User: The target is the enzyme IIA component of a Lactobacillus PTS system.

Target sequence: MTEELLKAESCFVLRAEDRADMFAQVYKKLLEQGLVAAGFLDQVVDREEDFPTGLASCNLAPDLPNLAFPHTEGCFVKEQRVVPIKLLAPVSFKSMVDPSRELPVGFCFMLLDQKADGQAELLARTMTFLSQAEPAALSRIFAQTDPAGLYSALREEGF

Starting minibinder: NPPKSIEEILEIAKSLLARLRELIDDGSGDSREFTKLIEEAEELIEELENNKDPTRSDIAKIALLFFEFQYLLRARRRARRRRQ

Reply: All structures and binding effects here are model predictions, so experiments could show something different.

User: The first round mutates the binder's third helix with F66L and R78Y. F66 rests against target M96 and V97, and R78 forms a salt bridge with target E73. What happens?

Reply: The modelled interface deteriorates sharply, with no reliable placement of the binder. Lost aromatic packing, the lost charge pair or both could be responsible. The starting design remains the current lead.

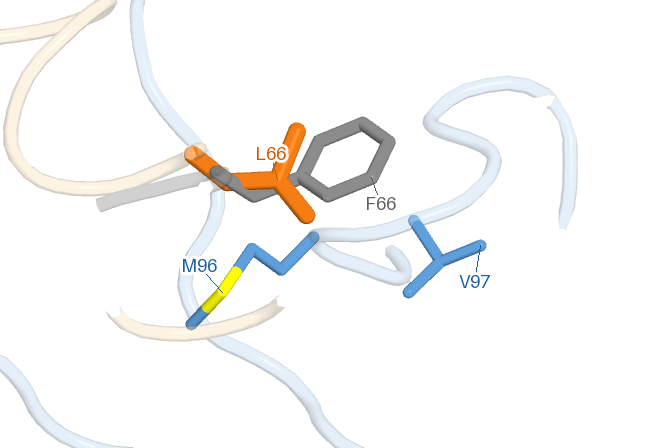
Binder F66L beside target M96 and V97, with the old side chain gray, the new one orange and target residues blue. Dashes in these pictures mark polar contacts in a single prediction; the description keeps to bonds found in a majority of the models.

User: What about I12A with F67Y? I12, in the first helix, touches target V97, while F67 sits among target H71, L111, Q119, A120 and L123.

Reply: The pair is predicted to be tolerated, with no real gain, and is not kept. A12 still reaches V97 and Y67 retains its neighbors except L111, which may explain the similar result.

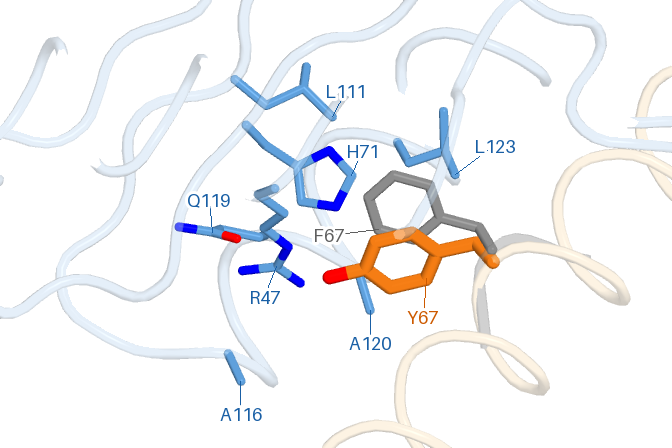
F67Y near target H71, L111, Q119, A120 and L123.

User: Next are R74L and R77L. Both arginines lie against target F51, and R74 also hydrogen-bonds to target H71 and sits close to target R47.

Reply: The modelled interface improves, making this the current lead. L74 packs against F51, L77 only grazes it, and binder K4 gains a backbone hydrogen bond to target N59. Relieving repulsion from the positive R47 plausibly helps, though neither mutation appears alone.

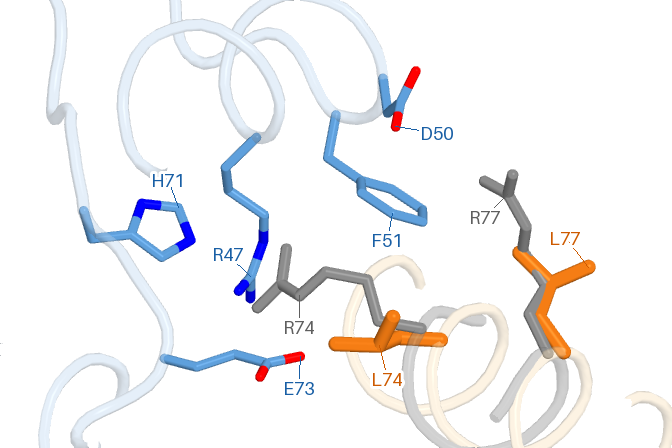
R74L and R77L near target R47, F51 and H71.

User: And P3K with F67Y? P3, in the binder's opening loop, skims target C58 and N59, and F67 occupies its pocket by target H71 and L123.

Reply: This design is far less likely to bind, by the model, and has no dependable pose. F67Y's earlier tolerance casts suspicion on P3K, but the surrounding sequence differs too. Neither is kept.

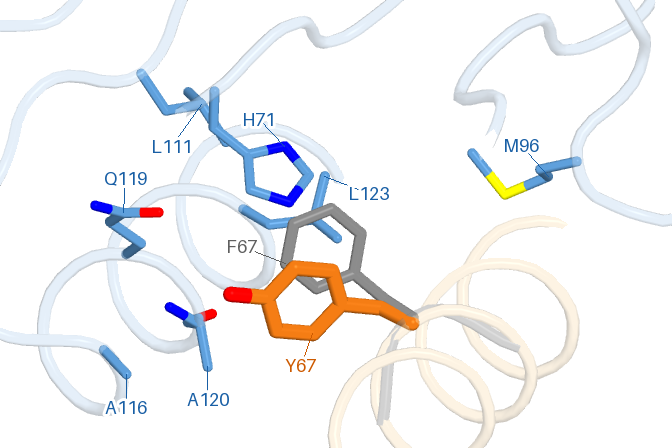
F67Y among target H71, M96, L111 and L123.

User: How do L64D and Y71H fare? Binder L64 contacts target L123 and A124, and Y71 brushes target A116.

Reply: They are predicted to be severely damaging and are dropped. No convincing complex emerges. Burying aspartate's charge against a nonpolar surface is a likely cost, although histidine may contribute.

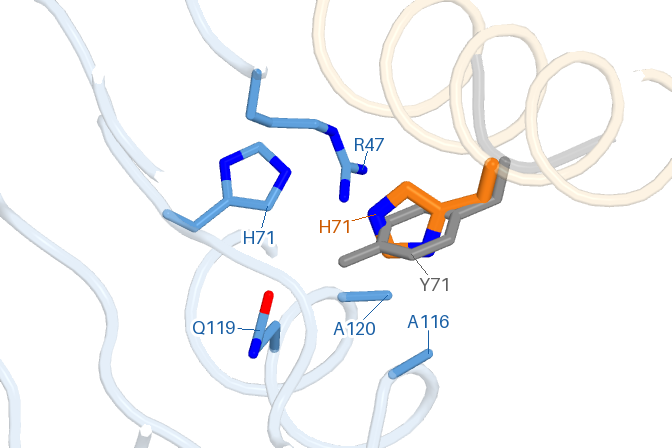
Y71H near target A116, Q119 and A120.

User: Consider I12L and A60F, where I12 meets target V97 and A60 meets target M127.

Reply: The pair is expected to reduce affinity greatly, so the current lead stands. L12 still touches V97, while F60 spreads across target L55, L64, L67, M127, L130 and S131. The binder shifts and its K4 loses the bond to target N59, suggesting that the ring displaces it.

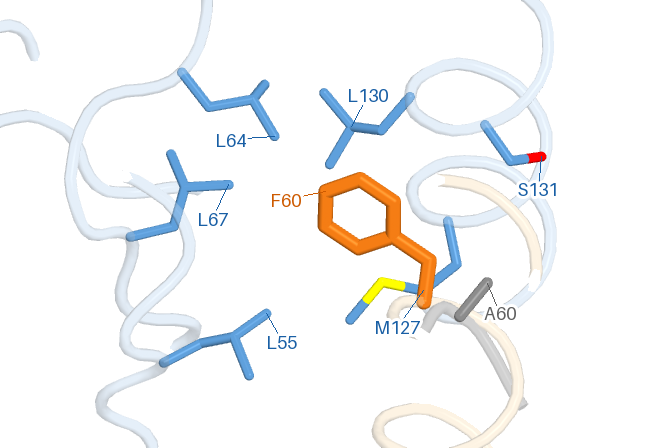
A60F among target L55, L64, L67, M127, L130 and S131.

User: What of I59A with Y71W? I59 lies against target N59 and L60, and Y71 has only light contact with target A116.

Reply: Binding becomes much less likely, by the model, which cannot settle on a pose. Alanine may leave a gap, or tryptophan may crowd its neighbors. Both are discarded.

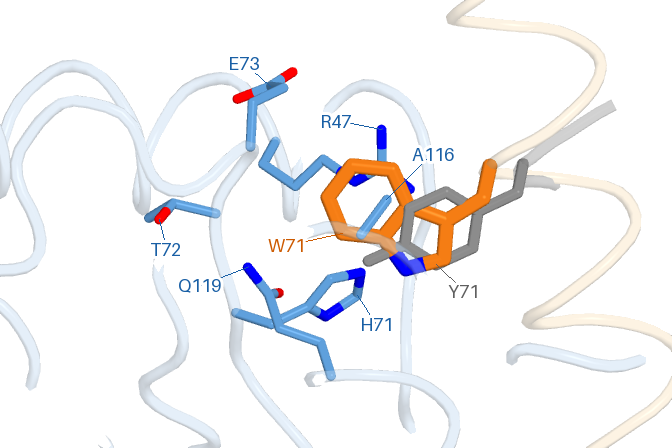
Y71W near target R47, H71, A116 and Q119.

User: Now R56L with A60F? R56 hydrogen-bonds to the target backbone at L60, L130, S131 and A133, and A60 touches target M127.

Reply: The modelled interface deteriorates, and the pair is left behind. L56 contacts target L60 and L64 but cannot make arginine's hydrogen bonds. F60 wedges in by target L55 and M127, and the binder shifts again, reinforcing the suspicion that this position lacks room.

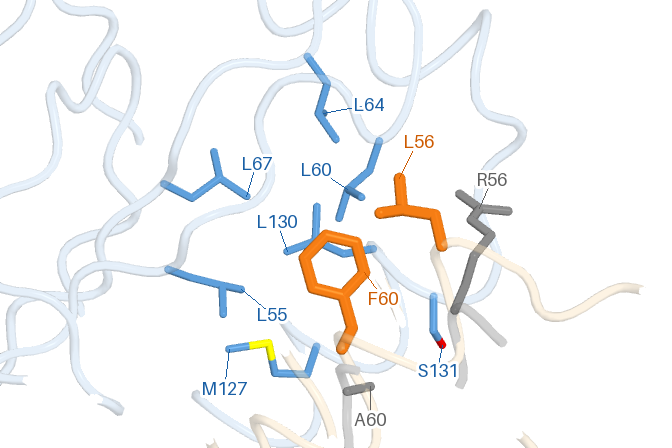
R56L and A60F near target L55, L60, M127 and S131.

User: How about K4D and Q70K? Loop residue K4 makes a backbone bond to target N59 and sits near the like-charged target R101. Q70 touches target F51 and bonds to the target's P52 backbone.

Reply: A large drop in affinity is expected, and neither is adopted. D4 forms a salt bridge with R101 and K70 stays against F51, but both hydrogen bonds disappear. The new charge pair apparently cannot compensate.

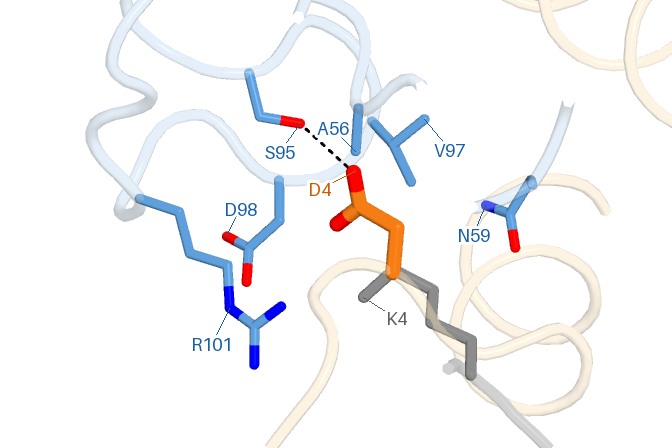
K4D near target N59, D98 and R101, with the old binder laid onto the new pose.

User: What do F66R and L74M do? F66 covers target M96 and V97, and L74 leans on target F51.

Reply: They are predicted to be highly damaging, leaving the binder's position uncertain and the current lead unchanged. Both replacements of F66 accompany this result, hinting that the nonpolar patch favors its ring, though each comes with another mutation.

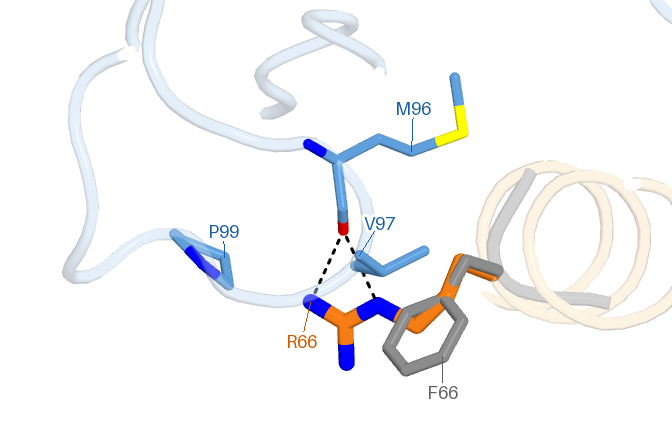
F66R beside target M96, V97 and P99.

User: And S57Y with I59V? S57 just reaches target S131, while I59 contacts target N59 and L60.

Reply: The modelled interface deteriorates badly, so neither carries forward. Y57 packs against S131 and V59 keeps both neighbors. Binder K4 trades its bond to N59 for a salt bridge with target D98, R56 loses its bond to S131, and I12 leaves target V97. These scattered losses may outweigh the gains.

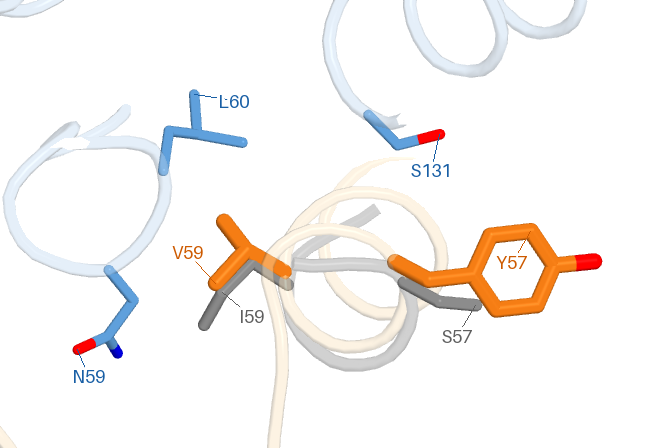
S57Y and I59V near target N59, L60 and S131.

User: Take R56K and I59F. R56 holds the target backbone at L60 and around S131, and I59 rests on target N59 and L60.

Reply: By the model, binding is far less likely, with no trustworthy arrangement, and the pair is set aside. Lysine keeps the charge but lacks arginine's branched array of hydrogen-bond donors, which may matter here. Phenylalanine's share is unclear.

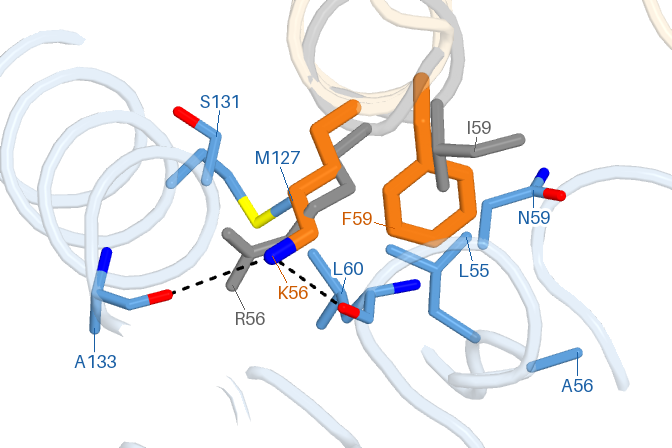
R56K and I59F near target N59, L60, S131 and A133.

User: What about I59W and Q70K? I59 touches target N59 and L60, and Q70 engages target F51 and the P52 backbone.

Reply: This pair is expected to enhance affinity and becomes the current lead. W59 keeps both neighbors, reaches target L55 and V97, and hydrogen-bonds to the target's A56 backbone. K70 stays on F51 and bonds to target H71, despite nearby R47. Tryptophan's combination of a broad ring and a donor NH, unique among the residues tried there, may explain the gain, but K70 could contribute.

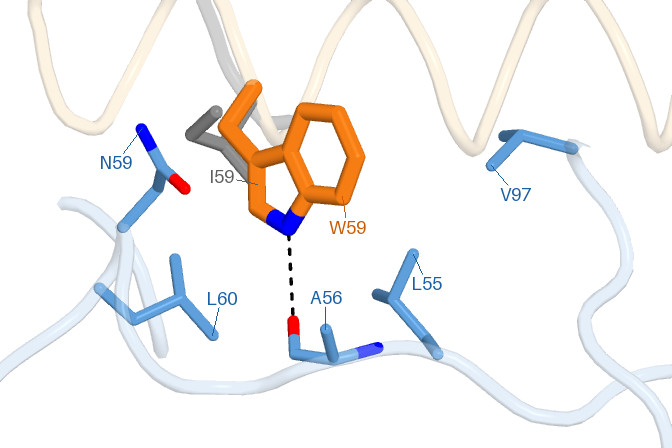
I59W among target L55, A56, N59, L60 and V97.

User: Next, P3Y with Y71T? P3 now packs against target C58, while Y71 bonds to target Q119 and touches target A120.

Reply: The combination is predicted to be damaging and is not retained. Y3 still meets C58, but T71 gives up both partners and merely skirts target R47. Threonine is probably too short to fill the space.

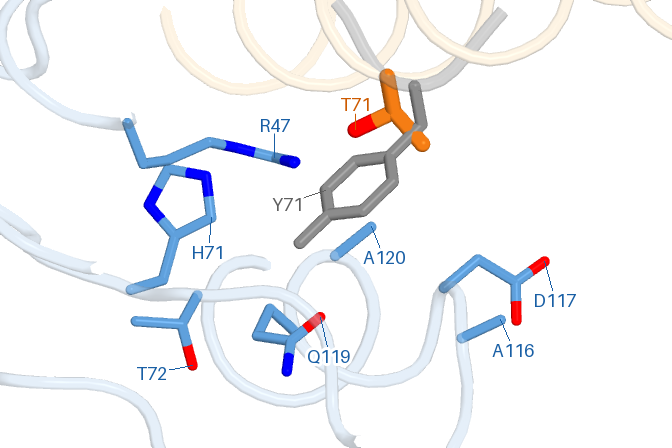
Y71T near target R47, Q119 and A120.

User: And L64I with Y71L? Binder L64 sits on target L123 and A124, and Y71 engages target Q119 and A120.

Reply: Here the modelled interface improves, and the design takes over as the current lead. I64 contacts target A124 and M127, L71 spans target F51 and A120, and binder A63 also reaches M127. Better nonpolar fit may offset the lost Q119 bond, with the credit unresolved between the mutations.

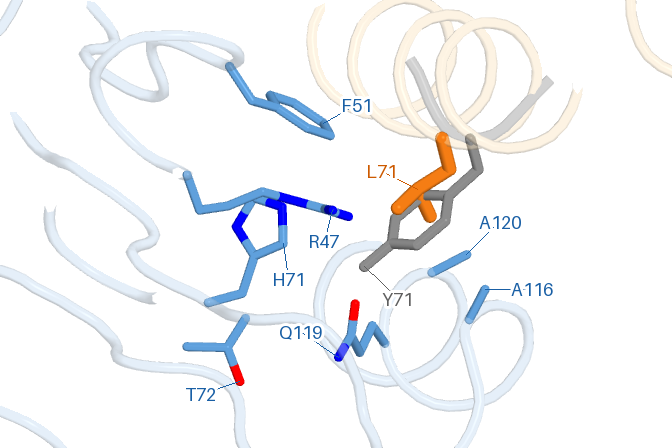
Y71L near target F51, Q119 and A120.

User: How do I6V and A63V compare? I6, in the first helix, has no lasting target contact, and A63 faces target L55 and M127.

Reply: They are expected to reduce affinity, so the current lead holds. V6 stays off the target and V63 adds target M96, but W59 loses its bond to target A56 and F67 loses target L111. The extra bulk may nudge these neighbors out of place.

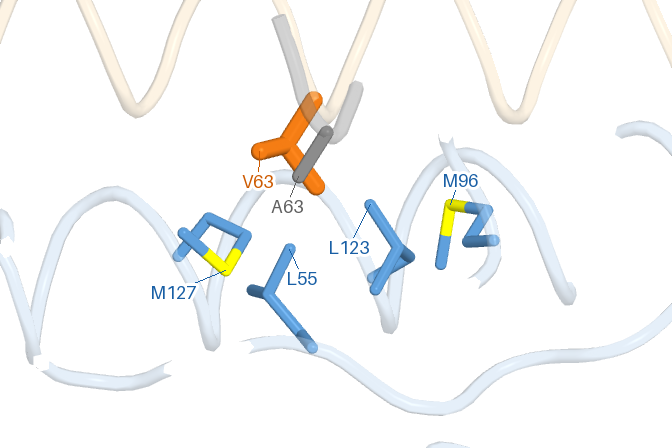
A63V among target L55, M96, L123 and M127.

User: What about K4Y and R56F? K4 bonds through its backbone to target N59, near R101. R56 bonds to the target backbone at L60, L130, S131 and A133.

Reply: The pair is predicted to be strongly damaging and is dropped. Y4 keeps the N59 bond and adds one to R101. F56 packs against target N59, L60, M127, L130 and S131 without hydrogen bonding, while W59 loses N59 and L60. Added packing seems a poor substitute for arginine's bonds.

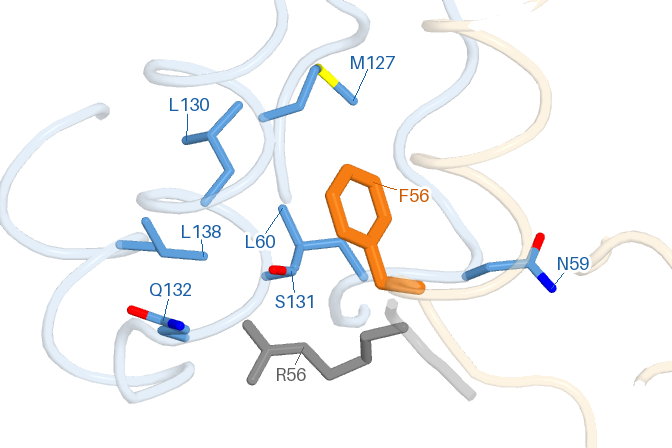
R56F among target N59, L60, M127, L130 and S131.

User: Which design is best overall?

Reply: The one carrying I59W, L64I, Q70K, Y71L, R74L and R77L. It is far more likely to bind than the start, by the model, and its interface is confidently predicted.

Final sequence: NPPKSIEEILEIAKSLLARLRELIDDGSGDSREFTKLIEEAEELIEELENNKDPTRSDWAKIAILFFEFKLLLLARLRARRRRQ

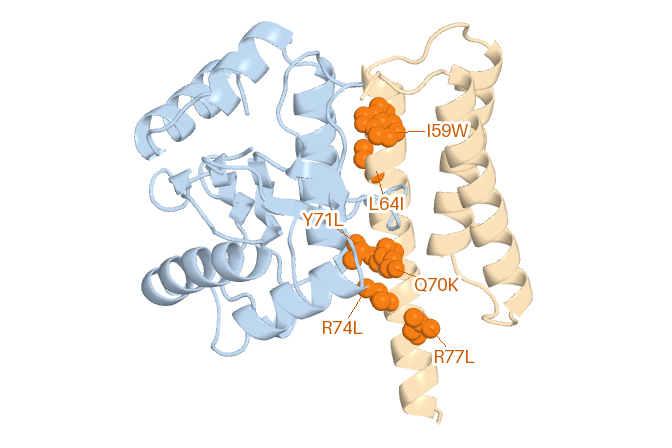
The final complex, with the target pale blue, the binder pale orange and side chains that differ from the start as orange spheres.

User: What does this target want from a binder?

Reply: The predictions favor a largely nonpolar helix face with well-placed hydrogen bonds, though paired mutations make individual preferences tentative. Binder R56 holds the target backbone at L60 and around S131, and W59 combines packing with a bond to target A56. Aromatic F66 covers target M96 and V97, while F67 fills the pocket by target H71 and L123, where tyrosine is tolerated in one setting.

Small alanines suit binder positions 60 and 63, facing target M127. Medium aliphatic side chains suit 64, by target A124, and 71 and 74, by target F51. K70 also lies against F51 and, in the final design, bonds to the target's D50 backbone. Binder R78 pairs with target E73, and the P3–K4 loop holds target C58 and N59.

The predictions argue against replacing R56 or F66, adding bulk at 60 or 63, shrinking 59, placing charge at 64, or gaining contacts at the expense of hydrogen bonds to the target backbone.